# Side-chain changes in an antibody Fv against a glutaredoxin domain

The target was a glutaredoxin domain-containing protein from Negativicutes.

Target sequence: MKKITVLYMDGCPYCRNAARAMDELEKAYSAYEAVPVEWIEETREGEKAQAFAKEYYYVPSMFVDGAKLYEAKPGESYEECKRCVEAVFQAAVD

Starting Fv, numbered sequentially along each chain: VH: QVQLQQSGPRLVRPSQTLSLTCAISGDSVTGSHVAWSWIRQSPSRGLEWLGRTIYRRIWKDDYAVSVKSRITVNPDTSRNQFTLQLNSVTPEDTALYYCAREPQPDGNYTFYFDYWGQGTLVTVSS VL: QSALTQPASVSGSPGQSITISCTGTSSDEDLMDLVSWYQQHPDKAPKVLLYEASKRPSGVSSRFSGSKSGNTASLTISGLQAEDQADYHCSSVTSPGLVVFGGGTKLTVL

Co-folded model of the target and the binder:
């Protein structure tokens, strides 16, 4: 199984939704709970975030094997966020 | 207090490049959680957002679909300013051009403009 | 560019309340939470009144309030004053974050 890397910012409401969605999915499916997840705060961890800087605009953005699989869209619902996060988990377990 | 002061030519010939400058005081063009935008206004199209730039590890840009092939928004950190370049102008680009500050605090993408420049009326004609 | 529809004009008398609407398409309901409102007097730059549908920046009078229902955002001006006579613009975004403006509303104070 592959690692999920999440670019985020403290205080971001979209990032809070994605974290909630990940928690709910991990509680529902043990296979997702086993997936390693790294959270990179783009300001405090700028050197780590630099490697991804050209690949995203909005936070959160989620990467698996260097491919961006999810990027939040302004105005997206929690339900849309959770569907996208589940697709990221499915790619990671594959 | 933030102020935006515009400069640039008021007459541009068709097919040339329109270039406008927005000088910032009371804030930094590399400031955290702030984007810098250009907006224009004409009687026929009203207000039109053209594009933005923001510094987040690198410069990140978004442009309106209608101008995406012709527009660049350039920061200049040494002069604390940003410029609009619009290539291949036509008379339809005649408008009152504004620069504006666009807050984006803590990844909360709010898409509003709290400070505006004074406006520059640009006429595109031969 | 997806249009935000505003009435071309509205009018009211001093002391009354008026409401200006800003309507997106039916697919825009979630994006209407990102509506901003601007006041523009003649020969002046726009001035922000509201953002995120109902939030008021520091220094903006509480006479200006905002709401959203479905695909329509509304600006309400209470206690109408002569100085409120101006053009009013709404804005929102398209996905993925490209700003769009409504056509504007001319408010006349009679």
């Amino acid at each position: 199984m592959k690692k999920i890397t999440v670019l985020y910012m403290d205080g971001c409401p979209y990032c809070r939704n994605a974290a909630r969605a990940m928690d709910e999915l991990e509680k529902a499916y043990s296979a997702y709970e086993a997936v390693p997840v790294e959270w990179i705060e783009e300001t405090r961890e700028g050197e780590k975030a630099q490697a991804f800087a050209k690949e995203y605009y909005y936070v959160p953005s989620m990467f698996v094997d260097g491919a961006k699989l999810y990027e939040a869209k302004p105005g997206e619902s929690y339900e849309e966020c959770k569907r996208c996060v589940e697709a990221v988990f499915q790619a990671a377990v594959d | 207090q933030v102020q935006l002061q515009q400069s640039g030519p008021r007459l541009v010939r068709p097919s040339q490049t329109l270039s406008l400058t927005c000088a910032i005081s009371g804030d930094s063009v590399t400031g955290s959680h702030v984007a810098w935008s250009w907006i224009r206004q004409s009687p026929s199209r009203g207000l039109e957002w053209l594009g933005r730039t923001i510094y987040r590890r690198i410069w990140k840009d978004d442009y309106a679909v209608s101008v995406k092939s012709r527009i660049t928004v350039n920061p200049d950190t040494s002069r604390n300013q940003f410029t609009l370049q619009l290539n291949s102008v036509t008379p339809e680009d005649t408008a009152l051009y504004y620069c504006a500050r666009e807050p984006q605090p803590d990844g909360n993408y709010t898409f509003y403009f709290d400070y505006w420049g004074q406006g520059t009326l640009v006429t595109v004609s031969s | 560019q997806s249009a935000l529809t505003q009435p071309a004009s509205v009018s009211g008398s001093p002391g009354q309340s008026i409401t200006i609407s800003c309507t997106g398409t039916s697919s825009d309901e979630d994006l209407m939470d990102l509506v901003s409102w601007y006041q523009q007097h003649p020969d002046k730059a726009p001035k922000v009144l509201l953002y995120e549908a109902s939030k008021r920046p520091s220094g903006v009078s509480s006479r200006f309030s905002g709401s959203k229902s479905g695909n329509t955002a509304s600006l309400t001006i209470s206690g109408l004053q002569a100085e409120d006579q101006a053009d009013y613009h709404c804005s929102s975004v398209t996905s993925p974050g490209l700003v769009v403006f409504g056509g504007g509303t001319k408010l006349t104070v009679l």

All structures and binding effects here are model predictions and may differ from what experiments would show.

## Trial 1: VH D106→V/G107→F

The VH D106→V/G107→F variant was predicted to bind far less tightly than the starting Fv, which remained the working design. In CDR-H3, VH D106 had rested against target G11 and formed a backbone-to-backbone hydrogen bond with target C12, while VH G107 grazed the neighbouring surface. The variant could not be placed reliably on the target. Replacing glycine with a large ring may have crowded the loop, but the two changes were not separated.

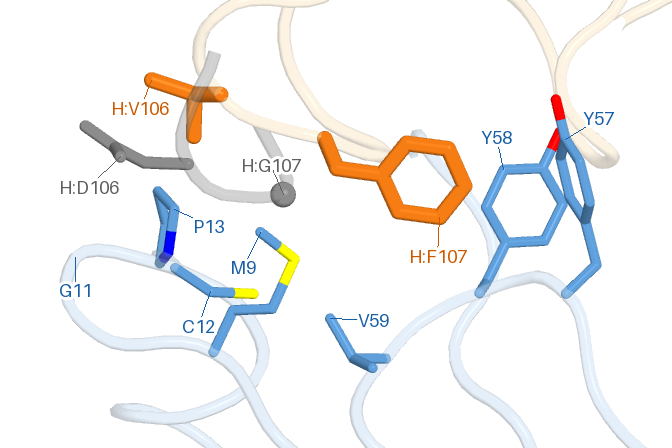
VH G107→F/D106→V near target M9, G11 to P13 and Y57 to V59, with old side chains gray, new ones orange and target residues blue. In every panel, a dashed line is a polar contact in that particular model; the text follows the consensus of the predictions, so the two can differ.

## Trial 2: VH R57→H/VL L31→Q

Against the working design, VH R57→H/VL L31→Q was computed to be about equivalent, and it was not kept. VH R57 in CDR-H2 had touched target G46 and hydrogen-bonded to target Q50. Histidine kept the first contact, and also packed against target E42 and bonded to its backbone, perhaps an even exchange. VL position 31 in CDR-L1 only skimmed the target with either residue.

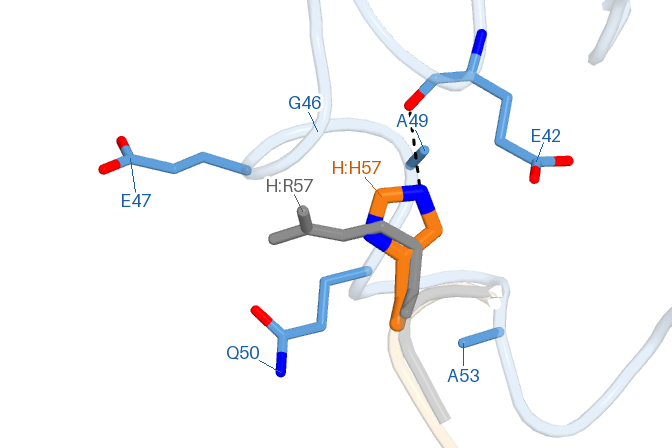
VH R57→H near target E42, G46 and Q50.

## Trial 3: VH Y109→W/F111→R

Following VH Y109→W/F111→R, the Fv was expected to bind more weakly, so the working design stood. In CDR-H3, VH Y109 had packed against target Y14 and Y58 and bonded to the target V59 backbone, while VH F111 lay against target P74. No dependable bound arrangement emerged for the variant. Aromatic rings pack well against proline, so a charged replacement for phenylalanine was one plausible cost.

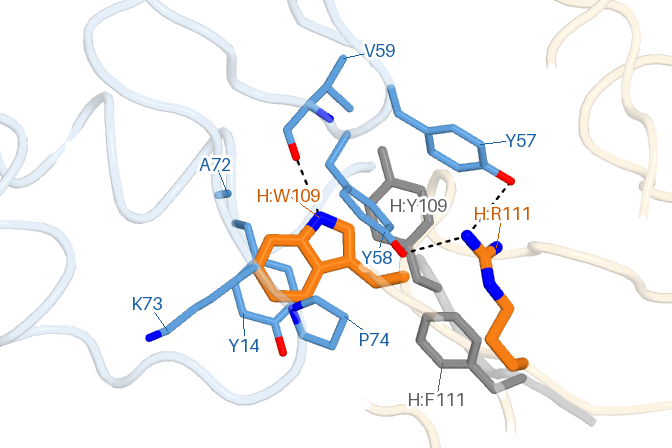
VH Y109→W/F111→R near target Y14, Y58, V59 and P74.

## Trial 4: VL D30→G/P96→V

When modelled, VL D30→G/P96→V appeared to enhance binding, and both changes entered the working design. VL position 30 in CDR-L1 stayed marginal, near target G75, and VL V96 in CDR-L3 lacked the backbone hydrogen bond that proline had made to target Y58. These local contacts did not explain the gain.

Elsewhere, VH H33 settled against target M9 and VL L31 against target P74, although VH K60 lost its bond to the target A53 backbone. The benefit may therefore have been indirect.

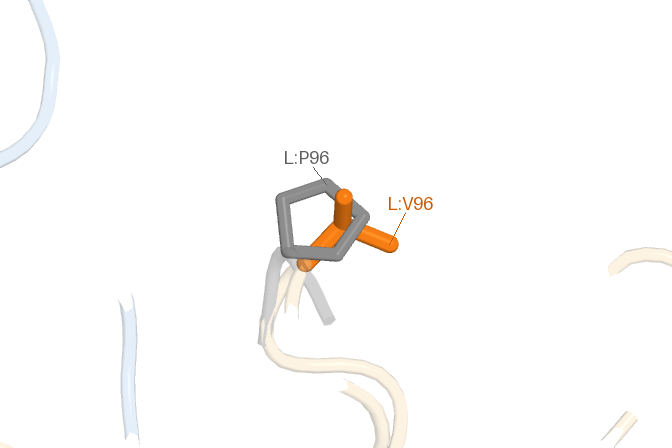
VL P96→V, with no target residue close enough to be drawn.

## Trial 5: VH R56→N/F111→M

For VH R56→N/F111→M, the prediction was a large impairment, and the pair was dropped. VH R56 in CDR-H2 had formed a salt bridge with target E42 and a hydrogen bond to the target Y57 backbone. The shorter, neutral asparagine made neither, and VH M111 gave up phenylalanine's packing against target P74. Either loss could have mattered, and a new bond from VH H33 to target E42 evidently did not compensate.

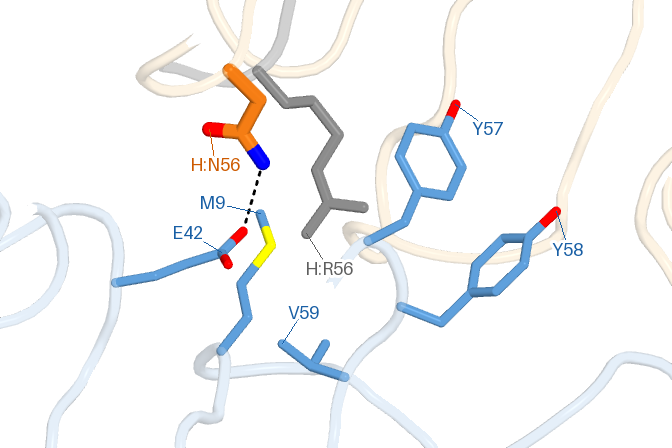
VH R56→N near target M9, E42 and Y57.

## Trial 6: VH K60→Y/VL L31→N

The computed verdict on VH K60→Y/VL L31→N was essentially unchanged binding, and neither change was retained. Like lysine, VH Y60 in CDR-H2 lay against target Y57 and bonded to the target Y56 backbone, and it added a bond to the target A53 backbone. VL N31 traded leucine's packing against target P74 for a bond to the target G75 backbone. Gains and losses may have cancelled.

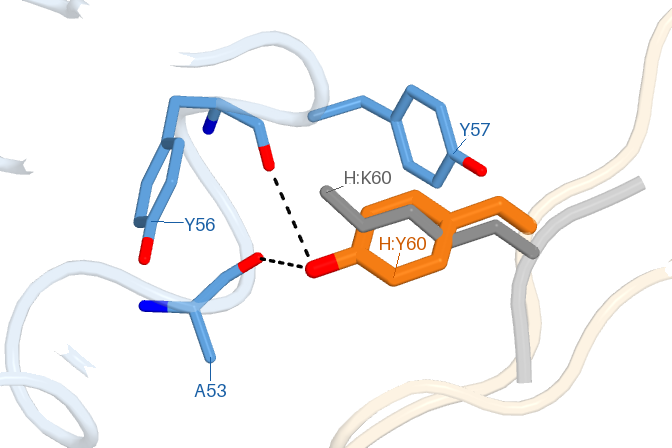
VH K60→Y near target A53, Y56 and Y57.

## Trial 7: VH R56→D/Y109→N

The VH R56→D/Y109→N variant was predicted to bind less tightly than the working design and was set aside. VH D56 put a negative charge beside target E42, replacing a salt bridge with likely repulsion. VH N109 touched target P13 and Y14 but lacked tyrosine's contacts with target Y58 and V59. Charge reversal was a reasonable explanation, though the lost ring may have contributed.

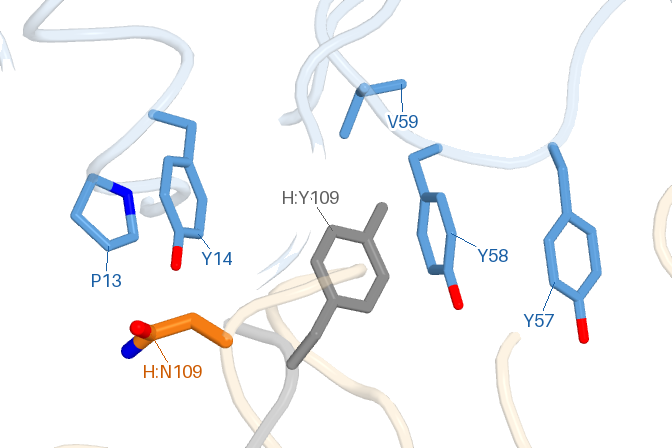
VH Y109→N near target P13, Y14, Y58 and V59.

## Trial 8: VH I58→R/N108→Q

Compared with the working design, VH I58→R/N108→Q gave weaker predicted binding and was discarded. VH I58 in CDR-H2 had packed against target A53 and K54, whereas arginine offered only a bond to the target A53 backbone. In CDR-H3, VH N108 had touched target P13, but glutamine found no lasting partner. VH H33 also left target M9, so reduced packing was a likely cause.

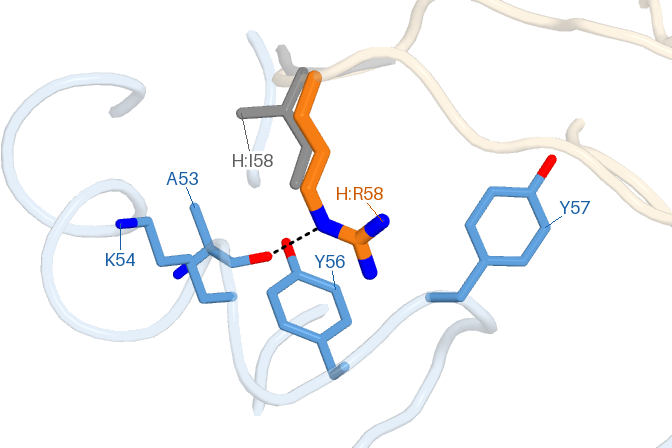
VH I58→R near target A53 and K54.

## Trial 9: VH D106→F/VL S95→T

After VH D106→F/VL S95→T, the Fv was expected to bind more strongly, and it became the working design. VH D106 had by then only brushed target D10 to P13. Phenylalanine packed across target M9, G11, C12 and P13, a largely nonpolar patch that probably suited a ring better than a carboxylate.

In CDR-L3, VL T95 touched target K73 more lightly than serine had, and VH Y109 lost its contacts with target Y58 and V59. The new ring was the likelier source of the gain, although it was not tried alone.

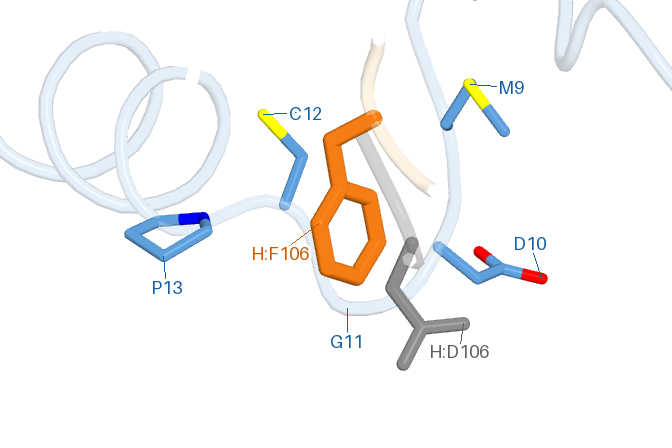
VH D106→F near target M9, G11, C12 and P13.

## Trial 10: VH N108→V/VL T95→M

As modelled, VH N108→V/VL T95→M appeared to impair binding severely, and it was not carried forward. In the updated working design, VH N108 packed against target Y14, Y58 and P74 and bonded to the backbone of target V59 and A72. Valine, whose side chain cannot hydrogen-bond, merely rested against target C12 and Y14. VL position 95 stayed peripheral, which pointed to the missing amide as the main cost.

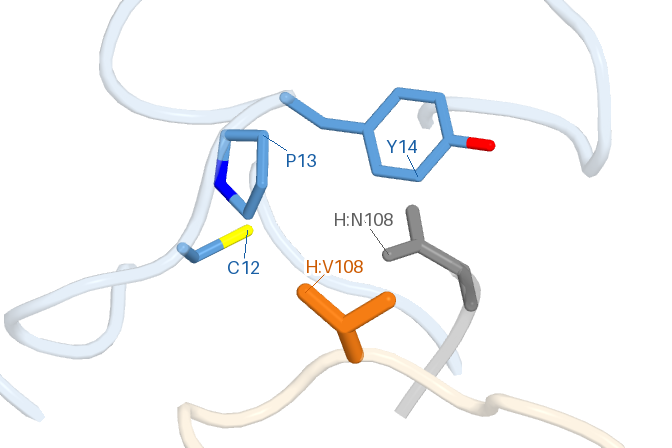
VH N108→V near target C12, P13 and Y14, with the old binder superimposed on the new pose.

## Trial 11: VH R57→L/VL V96→D

For VH R57→L/VL V96→D, the prediction was an improvement, and both changes were adopted. VH R57 had by then formed a salt bridge with target E42 and touched target A49 and A53. Leucine gave up the bridge but packed against target E42, A49, Q50 and A53, and its backbone bonded to that glutamine. VL D96 kept valine's backbone bond to target Y58.

VH R56 also gained packing against target M9, while VH K60 and framework residue VH D62 gained hydrogen bonds to target A53 and Y57, respectively. A closer fit of CDR-H2 along the target helix may have outweighed the lost charge pair.

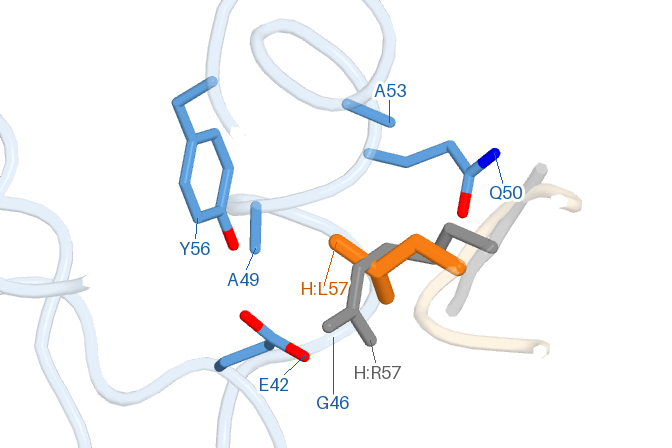
VH R57→L near target E42, A49, Q50 and A53.

## Trial 12: VH N108→D/VL L31→Y

The computed verdict on VH N108→D/VL L31→Y was reduced binding, leaving the working design unchanged. VL Y31 preserved leucine's contacts with target P74 and G75, but VH D108 held none of asparagine's. Although similar in size, aspartate lacks the amide group that can donate hydrogen bonds to backbone carbonyls. VH Y109 took over contacts with target Y58 and V59, apparently without making up the loss.

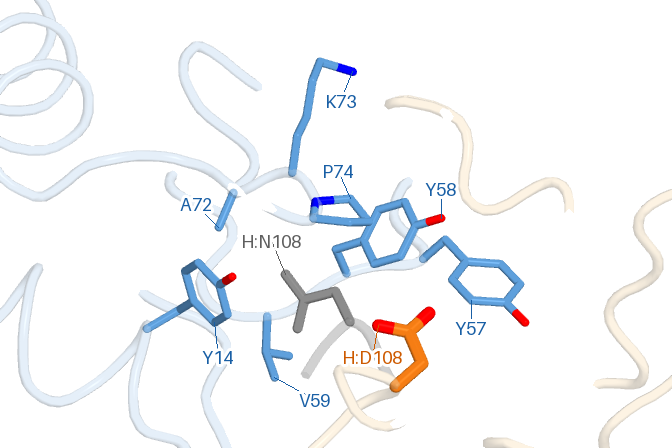
VH N108→D near target Y14, Y58, V59, A72 and P74.

## Trial 13: VL L34→Y/T95→M

The VL L34→Y/T95→M variant was expected to bind less tightly and was not kept. In CDR-L1, VL Y34 retained leucine's packing against target P74 and added a hydrogen bond to target Y14, while VL position 95 remained marginal. However, VH H33, F106 and N108 lost packing against target M9, C12 and Y14, respectively. Accommodating the tyrosine may have disturbed the VH loops.

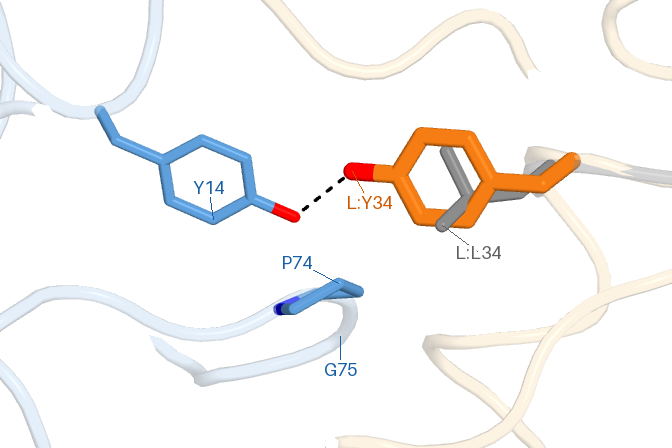
VL L34→Y near target Y14, P74 and G75.

## Trial 14: VL G30→D/L34→D

Against the working design, VL G30→D/L34→D was computed to be weaker, and it was dropped. VL D30 packed against target G75, which glycine had only grazed, but VL D34 lost leucine's hold on target P74. VH N108 slipped from that proline too. The nonpolar ring probably favoured leucine over a short, charged neighbour.

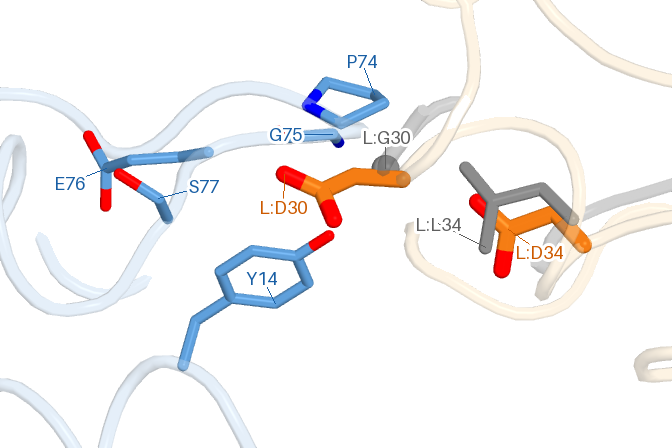
VL L34→D/G30→D near target Y14, P74 and G75.

## Trial 15: VH H33→S/Y109→W

Following VH H33→S/Y109→W, the Fv was predicted to bind about as strongly as before, and the working design stood. VH S33 in CDR-H1 scarcely reached target M9, where histidine had packed, while VH W109 reproduced tyrosine's contacts with target P13 and Y14. This tolerance of tryptophan suggested that VH F111→R had been the costlier change in trial 3, although the surrounding sequence differed.

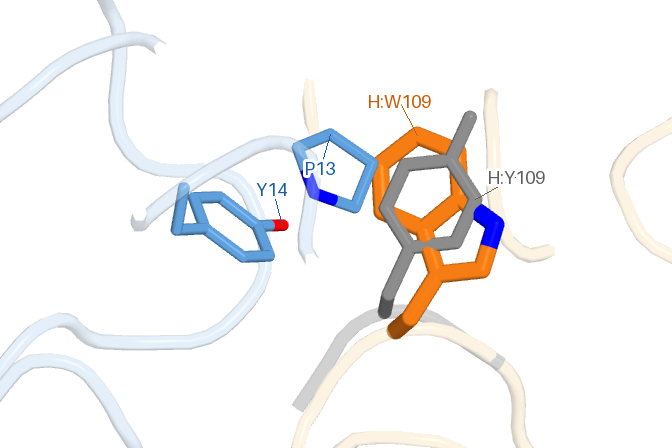
VH Y109→W near target P13 and Y14.

## Trial 16: VH I58→T/G107→R

In the model, VH I58→T/G107→R appeared to impair binding, and it was set aside. VH T58 lost most of isoleucine's contact with target A53 and K54. Where glycine had hardly touched the target, VH R107 formed a salt bridge with target E42, bonded to the target Y57 backbone and packed against target Y57 and Y58. Yet VH R56 lost its own bond to that backbone and its contact with target M9, so the new arginine may have competed with an existing one.

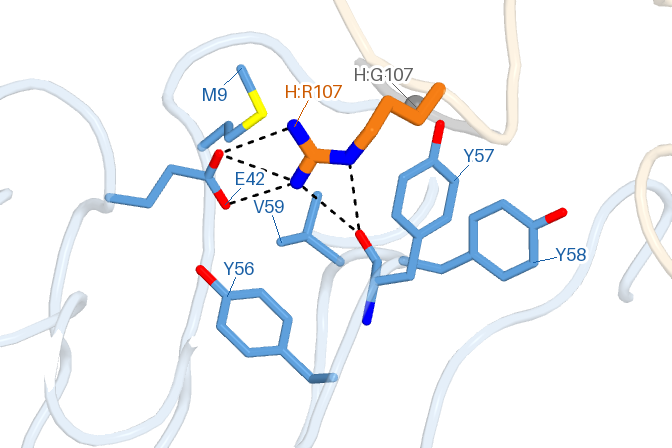
VH G107→R near target E42, Y57 and Y58.

## Trial 17: VH F106→L/N108→Y

For VH F106→L/N108→Y, the prediction was an impairment, and neither change was adopted. VH L106 kept phenylalanine's contact with target G11 but not target C12. VH Y108 lay against target C12 and P13, without asparagine's bonds to target V59 and A72. VH Y109 shifted onto target Y58 and A72, but apparently could not offset these losses.

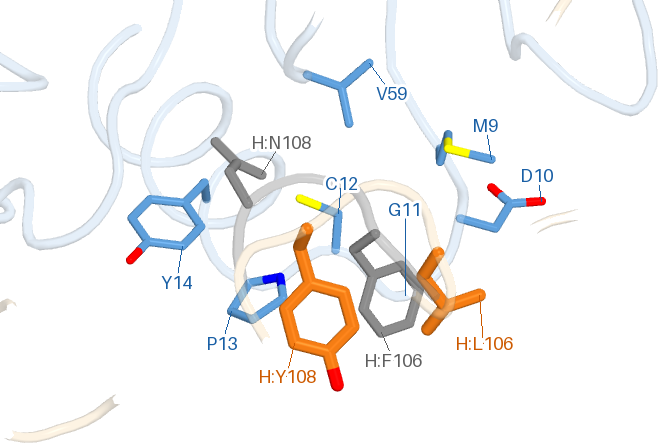
VH N108→Y/F106→L near target M9 to Y14 and V59.

## The final design and what the target favoured

The best design came from trial 11. It combined VH R57→L/D106→F with VL D30→G/S95→T/P96→D and was predicted to bind far better than the start.

Final Fv: VH: QVQLQQSGPRLVRPSQTLSLTCAISGDSVTGSHVAWSWIRQSPSRGLEWLGRTIYRLIWKDDYAVSVKSRITVNPDTSRNQFTLQLNSVTPEDTALYYCAREPQPFGNYTFYFDYWGQGTLVTVSS VL: QSALTQPASVSGSPGQSITISCTGTSSDEGLMDLVSWYQQHPDKAPKVLLYEASKRPSGVSSRFSGSKSGNTASLTISGLQAEDQADYHCSSVTTDGLVVFGGGTKLTVL

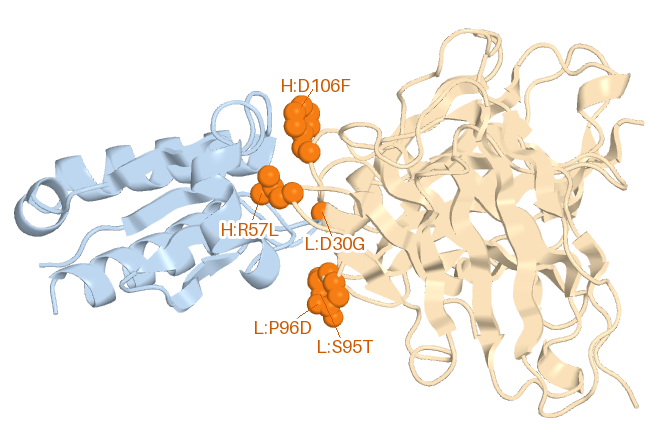
The whole final complex, with the target pale blue, the binder pale orange and side chains that differ from the start as orange spheres.

The predictions favoured two polar anchors, both inferred from paired changes. One was arginine at VH 56, reaching target E42 and the target Y57 backbone. The other was asparagine at VH 108, a small neutral amide reaching the backbone of target V59 and A72. VH K60, VH D62 and VL D96 added hydrogen bonds along target Y56 to Y58.

Around these anchors, the predictions favoured nonpolar packing: aliphatic VH L57 and I58 along the target helix, aromatic VH F106 over target G11 and C12, tyrosine or tryptophan at VH 109 beside target P13 and Y14, and VH F111 and VL L34 against target P74. VH 33, VH 60 and VL 31 appeared more tolerant.

They disfavoured replacing either anchor, placing bulky residues at VH 107, and substituting polar or charged side chains at VH 58 or VL 34. An added hydrogen bond or salt bridge did not ensure better predicted binding when established contacts were lost alongside it.